User: The target is holo-[acyl-carrier-protein] synthase from Bacillota.

Target sequence: MVKGIGIDLIEINRVKEVFLRFPQKFVERIFTEAEQDYIFSHKNLYPYLAVRFAAKEAVMKSLGCGWGEIGFKEIEVIRNDSGKPGVRLSGRALQRAKNLKITEVLISLSHSRNYGIAQAVSQ

Starting minibinder: MEEVKRRVVELLEEEREEFPEEVEYYKSQVEDENITSSLLRLAIIDIAAFFDEPGFEETLEAVSAALGD

Backbone model:
């Protein structure tokens, strides 16, 4: 049974602008090392950067989280066995999901030339 | 979300004497009526990196606006 849904649409250039201003601070605050490795393995990294930022926002919305209740790195975008994007929760994000009896968070990511979008379903 | 905006603006105003142009720039983004939750978060990340002050870090982690903003 679906317990929550979240969606986030963001301009790739907005994420790029913030990243380029303080690249190390931005990625170290937002992304795990595994996420950074995946994003920076791409020659055109900005769509991957933007959709993973949007994915974290979408997941937080699907868990009903306000600002500051969980950390960005506690929501890790991973590659499932099938090669599709998935989510791993840790820390306070995991505890939040357990409290809500959420056993799985599913995501879907897409982008165009200018936009990234992420949807999350918590069940 | 309005509480987060207010707190960020308060912190920005503390920096105006030294960084008047930057404060005005960031304040205009935060006070945009059409700003989304994700755009506000991006703005706060940018601000926190620029000013490198603990108050902005705390605001980024602060509890804010209800579900489905």
């Amino acid at each position: 049974m679906v317990k929550g849904i979240g969606i986030d649409l963001i301009e790739i250039n907005r994420v790029k602008e913030v990243f380029l201003r303080f690249p190390q601070k931005f990625v170290e605050r937002i992304f795990t090392e595994a996420e950074q490795d995946y994003i920076f393995s791409h020659k055109n990294l900005y769509p991957y950067l933007a959709v993973r930022f949007a994915a974290k926002e979408a997941v937080m919305k699907s868990l009903g989280c306000g600002w500051g209740e969980i950390g960005f790195k506690e929501i890790e975008v991973i590659r499932n066995d099938s090669g599709k994007p998935g989510v791993r929760l840790s820390g306070r994000a995991l505890q939040r999901a357990k409290n809500l009896k959420i056993t799985e968070v599913l995501i879907s990511l897409s982008h165009s030339r200018n936009y990234g979008i992420a949807q999350a379903v918590s069940q | 979300m309005e509480e987060v905006k207010r707190r960020v603006v308060e912190l920005l105003e503390e920096e105006r004497e030294e960084f008047p142009e930057e404060v005005e720039y960031y304040k205009s983004q935060v006070e945009d009526e059409n700003i989304t939750s994700s755009l506000l978060r991006l703005a706060i990340i940018d601000i926190a990196a620029f000013f490198d002050e603990p108050g902005f870090e705390e605001t980024l982690e602060a509890v804010s606006a209800a579900l489905g903003d």

Expert: All structures and effects described here are a structural model's predictions, plausible but untested by experiment.

User: What does S38H+L40F+A62Q do to the binder?

Expert: Ser38 hydrogen-bonds to target Asp8 and rests against Glu57, while Leu40 and Ala62 make no lasting contact. The variant is predicted to diminish binding, with no reliable placement on the target. Histidine may crowd serine's site, though any of the substitutions could be responsible.

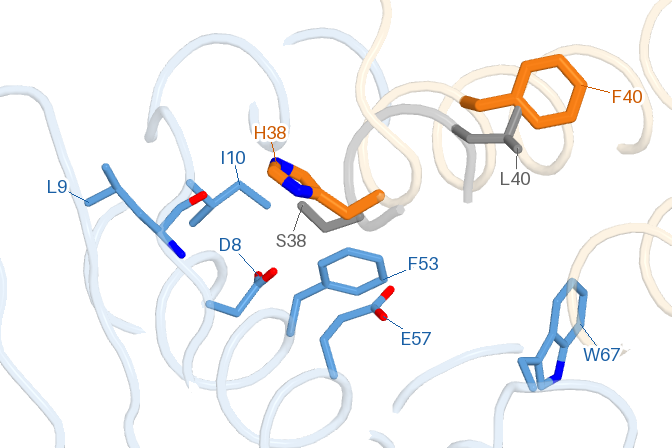
S38H and L40F near target Asp8, Glu57 and Trp67, with old side chains gray, new ones orange and target residues blue. In every panel, a dashed line is a polar contact in that particular model; the discussion ignores those that don't recur across predictions.

User: And D46N+F50L+A65E?

Expert: Asp46 touches target Val18 and forms a salt bridge with Arg21. Phe50 lies against target Phe22, and Ala65 grazes Gly66. These substitutions are predicted to diminish binding, and the pose is uncertain. Losing the charge opposite Arg21 is one possible cause.

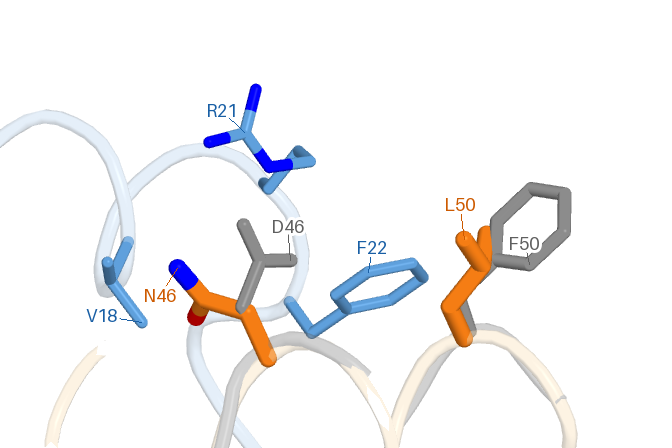
D46N and F50L overlaid on the earlier pose, beside target Val18, Arg21 and Phe22.

User: What about A49W?

Expert: Ala49 touches target Phe22, and its backbone hydrogen-bonds to Lys25. Tryptophan is predicted to boost binding, so this becomes the working design. It reaches target Val18, Phe22, Lys25, Phe26, Arg29 and Ile30, probably filling a largely hydrophobic hollow, although binder Ile45 gives up Phe26 and Ile30.

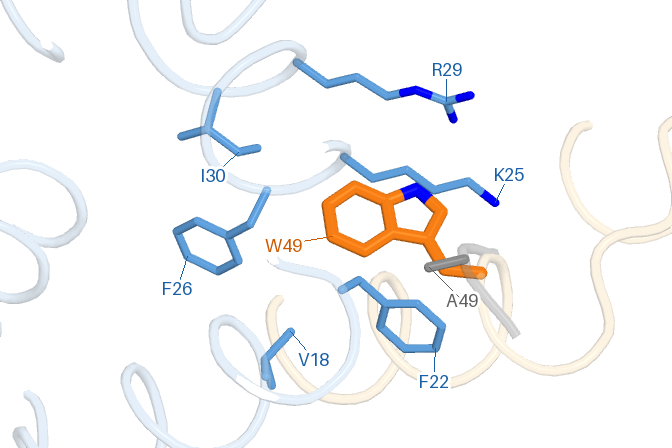
A49W among target Val18, Phe22, Lys25, Phe26, Arg29 and Ile30.

User: How does R41M+L42F+D52N fare?

Expert: Arg41 pairs with target Glu57 and leans on Trp67. Leu42 sits among target Arg14, Val15, Val18, Phe26 and Phe53, and Asp52 pairs with Lys25. The combination is predicted to diminish binding sharply. No dependable pose emerges, perhaps because two salt bridges go while a ring crowds leucine's pocket.

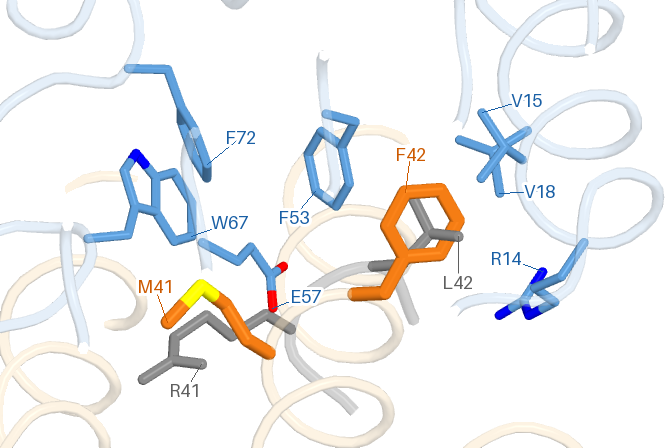
L42F and R41M near target Val15, Phe53, Glu57 and Trp67.

User: And R41K+L42Y?

Expert: These replace the same arginine at target Glu57 and leucine at Phe53. Again the variant is predicted to diminish binding greatly, and its placement is unresolved. Lysine preserves the charge, so arginine's shape may matter, or tyrosine may simply not fit.

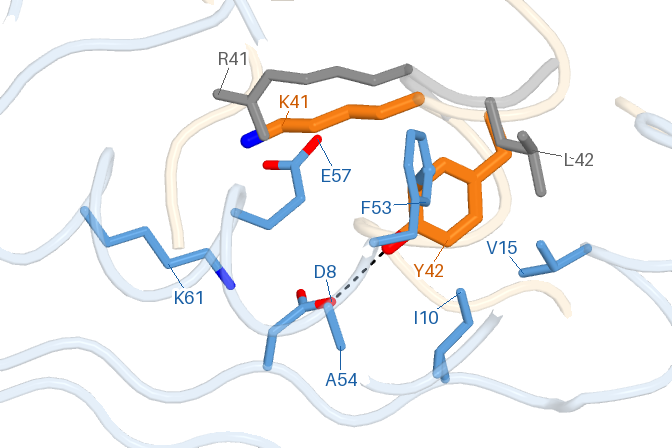
L42Y and R41K near target Val15, Phe53 and Glu57.

User: What happens with L39E+W49A+E61R?

Expert: Leu39 contacts target Ile10 and Arg14, Trp49 occupies the hollow by Phe26, and Glu61 brushes Trp67. Together the substitutions are predicted to diminish binding. Glu39 bridges to target Arg14 but approaches the like-charged Glu11, and Arg61 meets Trp67. Ala49 retains only target Phe22 and Lys25, so lost packing is a likely cost.

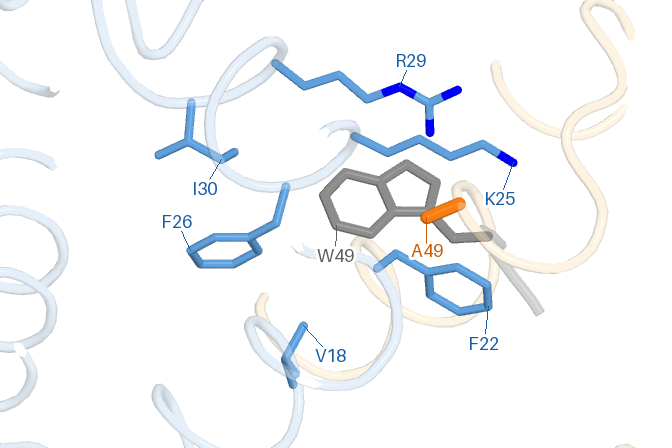
W49A beside target Phe22, Lys25, Phe26, Arg29 and Ile30.

User: What about I45V+E53D+F56Y?

Expert: Ile45 nestles against target Phe53, Trp67 and Phe72, whereas binder Glu53 and Phe56 have no regular partner. This set is predicted to diminish binding. The new residues at 53 and 56 remain unengaged, and the shorter valine loses target Phe53, which may explain the decline.

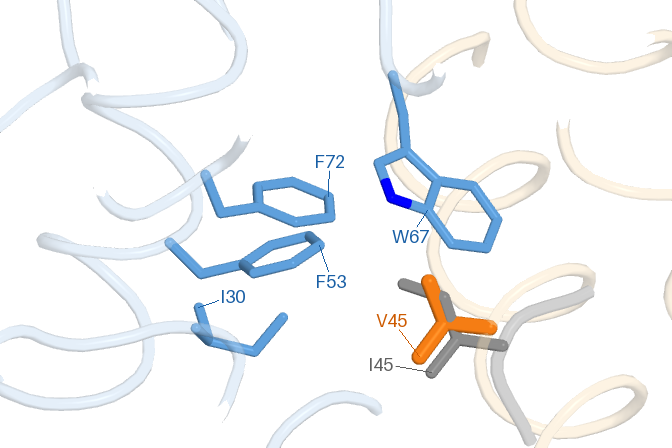
I45V near target Ile30, Phe53, Trp67 and Phe72.

User: And L42M+A65F?

Expert: Leu42 fills its pocket by target Val15 and Phe53, and Ala65 skims Gly66 and Trp67. The pair is predicted to diminish binding. Methionine keeps leucine's partners and Phe65 reaches target Glu69, so the contacts offer no clear explanation.

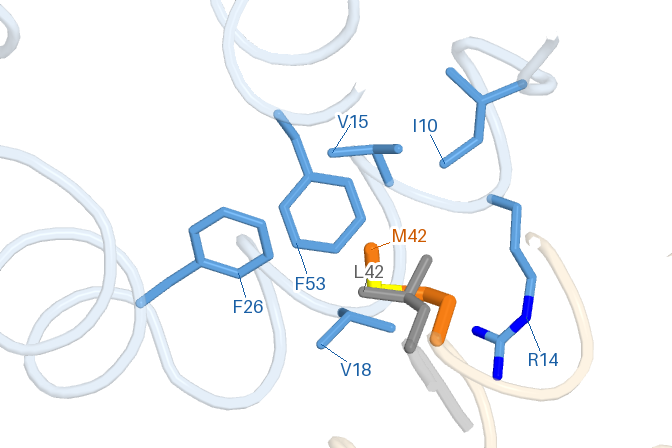
L42M among target Arg14, Val15, Val18, Phe26 and Phe53.

User: What does Y26F+Q29W+L42R do?

Expert: Tyr26 and Gln29 only graze target Arg21 and Arg14, respectively, while Leu42 holds the pocket. The variant is predicted to diminish binding severely, leaving no trustworthy pose. Arginine would put a positive charge in a greasy site beside target Arg14, a plausible culprit.

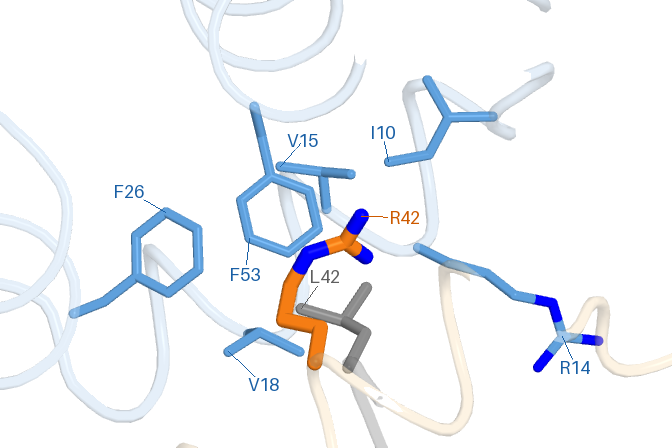
L42R near target Arg14, Val15, Phe26 and Phe53.

User: And A66F alone?

Expert: Ala66 has no consistent contact with the target. Predicted binding is essentially unchanged, and the substitution is not kept. Phenylalanine finds no partner either, while binder Ser64 loses target Trp67.

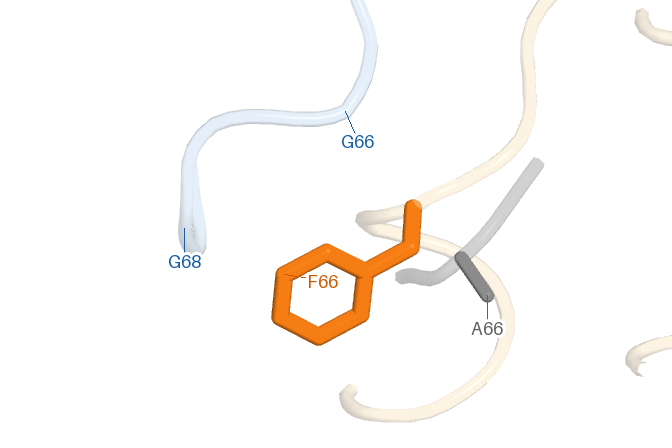
A66F with target Gly66 and Gly68.

User: How about D46E+E61S?

Expert: Asp46 touches target Val18 and pairs with Arg21, and Glu61 lies at the edge of Trp67. Binding is predicted to stay about level, so the working design stands. Glu46 bridges to both target Arg14 and Arg21 and touches Val18 and Phe22, while Ser61 brushes Gly68. Either acid seems acceptable at 46.

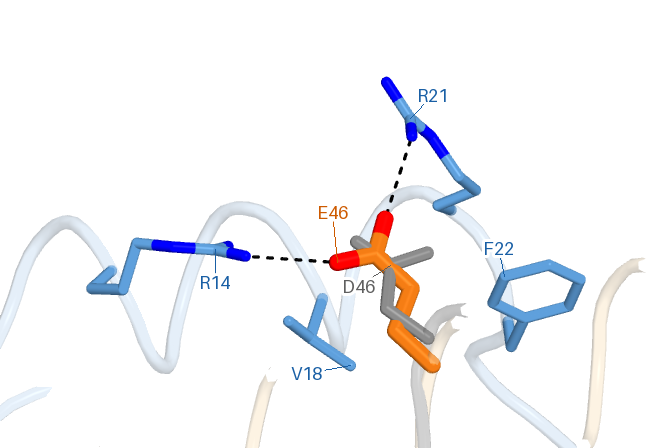
D46E near target Arg14, Val18, Arg21 and Phe22.

User: What about S37Q+A66F?

Expert: Ser37 makes only glancing contact with target Lys61, and Ala66 has no steady partner. This pair is predicted to boost binding, and both substitutions enter the working design. Gln37 still just grazes Lys61 and Phe66 stays unengaged, so contacts do not explain the gain. Since A66F alone is neutral, S37Q probably contributes, by itself or in combination.

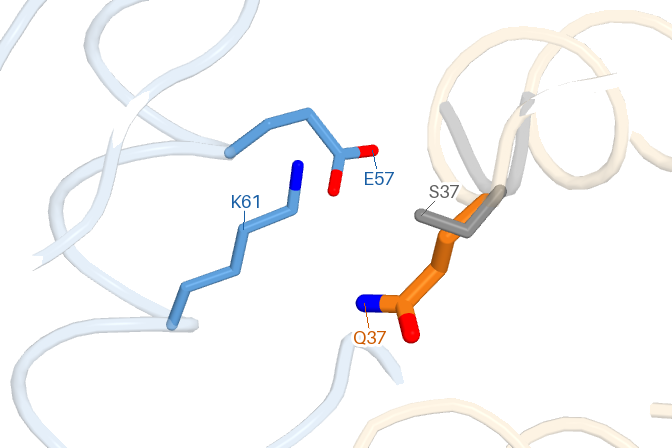
S37Q near target Glu57 and Lys61.

User: And R41L+F50N?

Expert: Arg41 bridges to target Glu57 and lies against Gly66 and Trp67, while Phe50 now only skims Phe22. The change is predicted to diminish binding considerably. Asn50 also skims Phe22, and Leu41 still touches Glu57 and Trp67 but cannot form the salt bridge, probably the main loss.

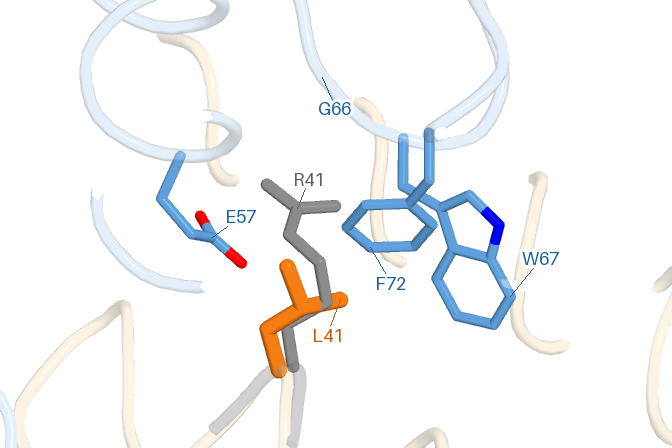
R41L near target Glu57, Gly66, Trp67 and Phe72.

User: What does D46F+D69L do?

Expert: Asp46 pairs with target Arg21 beside Val18, and Asp69 sits near the like-charged target Glu69. The substitutions are predicted to diminish binding steeply, with no credible pose. Losing the acid at 46 may outweigh any relief from repulsion.

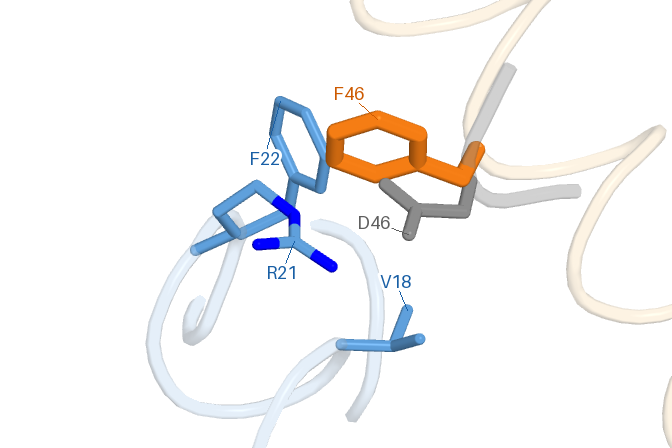
D46F overlaid on the earlier pose, beside target Val18, Arg21 and Phe22.

User: How does L39E+E53Q+L60F fare?

Expert: Leu39 rests on target Ile10 and Arg14, while Glu53 and Leu60 lack stable contacts. The trio is predicted to boost binding greatly and becomes the working design. Glu39 bridges to target Arg14, Phe60 grazes Arg29, and Gln53 stays free.

The binder also shifts. Val4 and Gln37 meet target Trp67, Gln37 hydrogen-bonds to target Glu57, and Asp69 leaves target Glu69, although binder Glu57 loses its bridge to target Arg29. The new charge pair and seating may both help, but no substitution earns sole credit, especially as L39E also appears in an earlier losing variant.

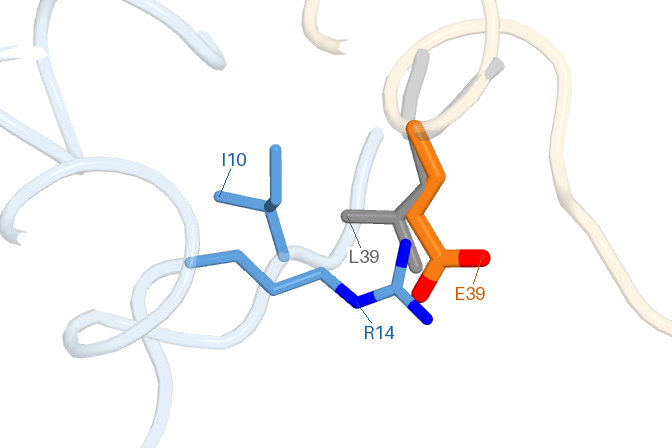
L39E beside target Ile10 and Arg14.

User: And E39Q+W49D+D69N?

Expert: Glu39 pairs with target Arg14, Trp49 fills its hollow, and Asp69 now pairs with target Arg92. This variant is predicted to diminish binding substantially. The pose moves, and Gln39 and Asn69 lose their partners. Asp49 bridges to target Arg29 but abandons Phe26 and Ile30, and that bridge apparently cannot offset the combined losses.

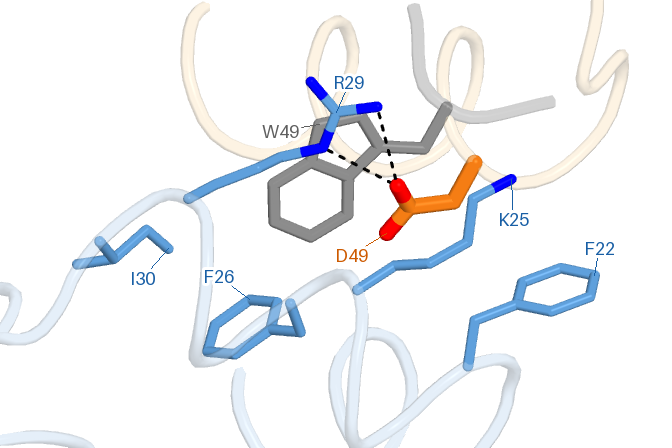
W49D among target Phe22, Lys25, Phe26, Arg29 and Ile30.

User: What about V4F+I44A+F60L?

Expert: Val4 and Ile44 both press against target Trp67, and Phe60 brushes Arg29. These substitutions are predicted to diminish binding strongly. None of the replacements holds a contact, and Gln37 loses its hydrogen bond to target Glu57. Uncovering Trp67 is a likely cause.

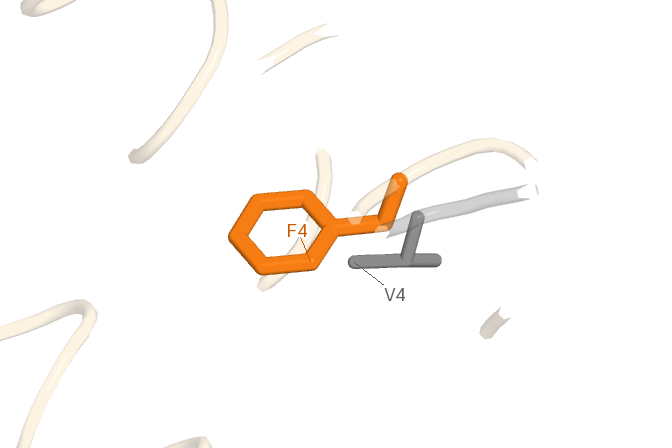
V4F with the old binder overlaid on the new pose and no target residue near enough to draw.

User: And Q37F+R41V?

Expert: Gln37 hydrogen-bonds to target Glu57 and touches Lys61 and Trp67. Arg41 bridges to that glutamate and contacts target Met60, Trp67 and Phe72. Replacing both is predicted to diminish binding markedly. The binder shifts, with Phe37 keeping only Lys61 and Val41 hardly reaching target Phe53 and Glu57. Neither can hydrogen-bond to the glutamate, which probably matters.

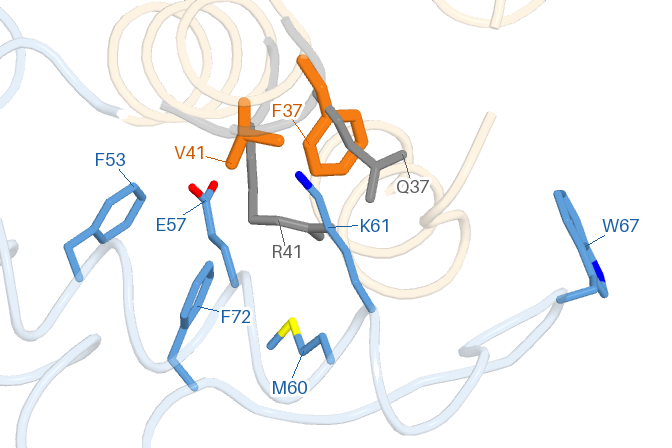
R41V and Q37F near target Phe53, Glu57, Lys61 and Trp67.

User: Which design comes out best, and what does this target want?

Expert: The best carries S37Q+L39E+A49W+E53Q+L60F+A66F. It is predicted to boost binding greatly over the start, with a confidently modelled interface.

Final sequence: MEEVKRRVVELLEEEREEFPEEVEYYKSQVEDENITQSELRLAIIDIAWFFDQPGFEETFEAVSAFLGD

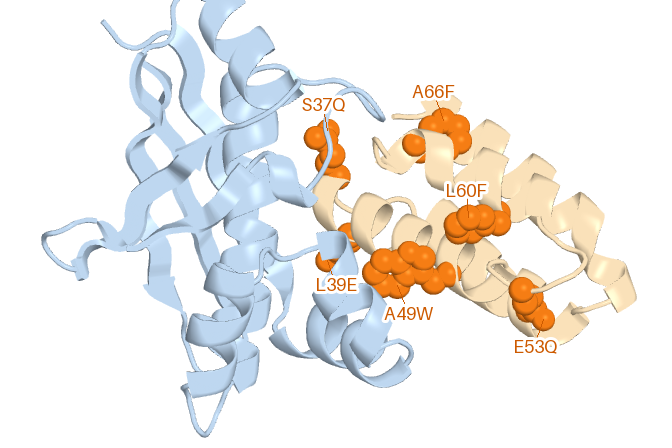
The final complex, with the target pale blue, the binder pale orange and side chains that differ from the start as orange spheres.

The predictions favor a hydrophobic core along the binder's third helix: leucine at 42 by target Val15 and Phe53, isoleucine at 45 against Phe53 and Phe72, and tryptophan at 49 over Phe22, Phe26 and Ile30. Binder Val4, Leu40, Ile44 and Phe66 cover target Trp67.

Around this core, they favor matched polar groups. Arg41 and Gln37 engage target Glu57, and a small serine at 38 reaches target Asp8. Acids at 39, 46, 52 and 69 face target Arg14, Arg21, the Lys25 and Arg29 pair, and Arg92, respectively.

They disfavor replacing Arg41, putting rings or charge at 42, shrinking 44, 45 or 49, and neutralizing those acids. Most of these warnings come from combined substitutions, so the single-position evidence is clearest for tryptophan at 49.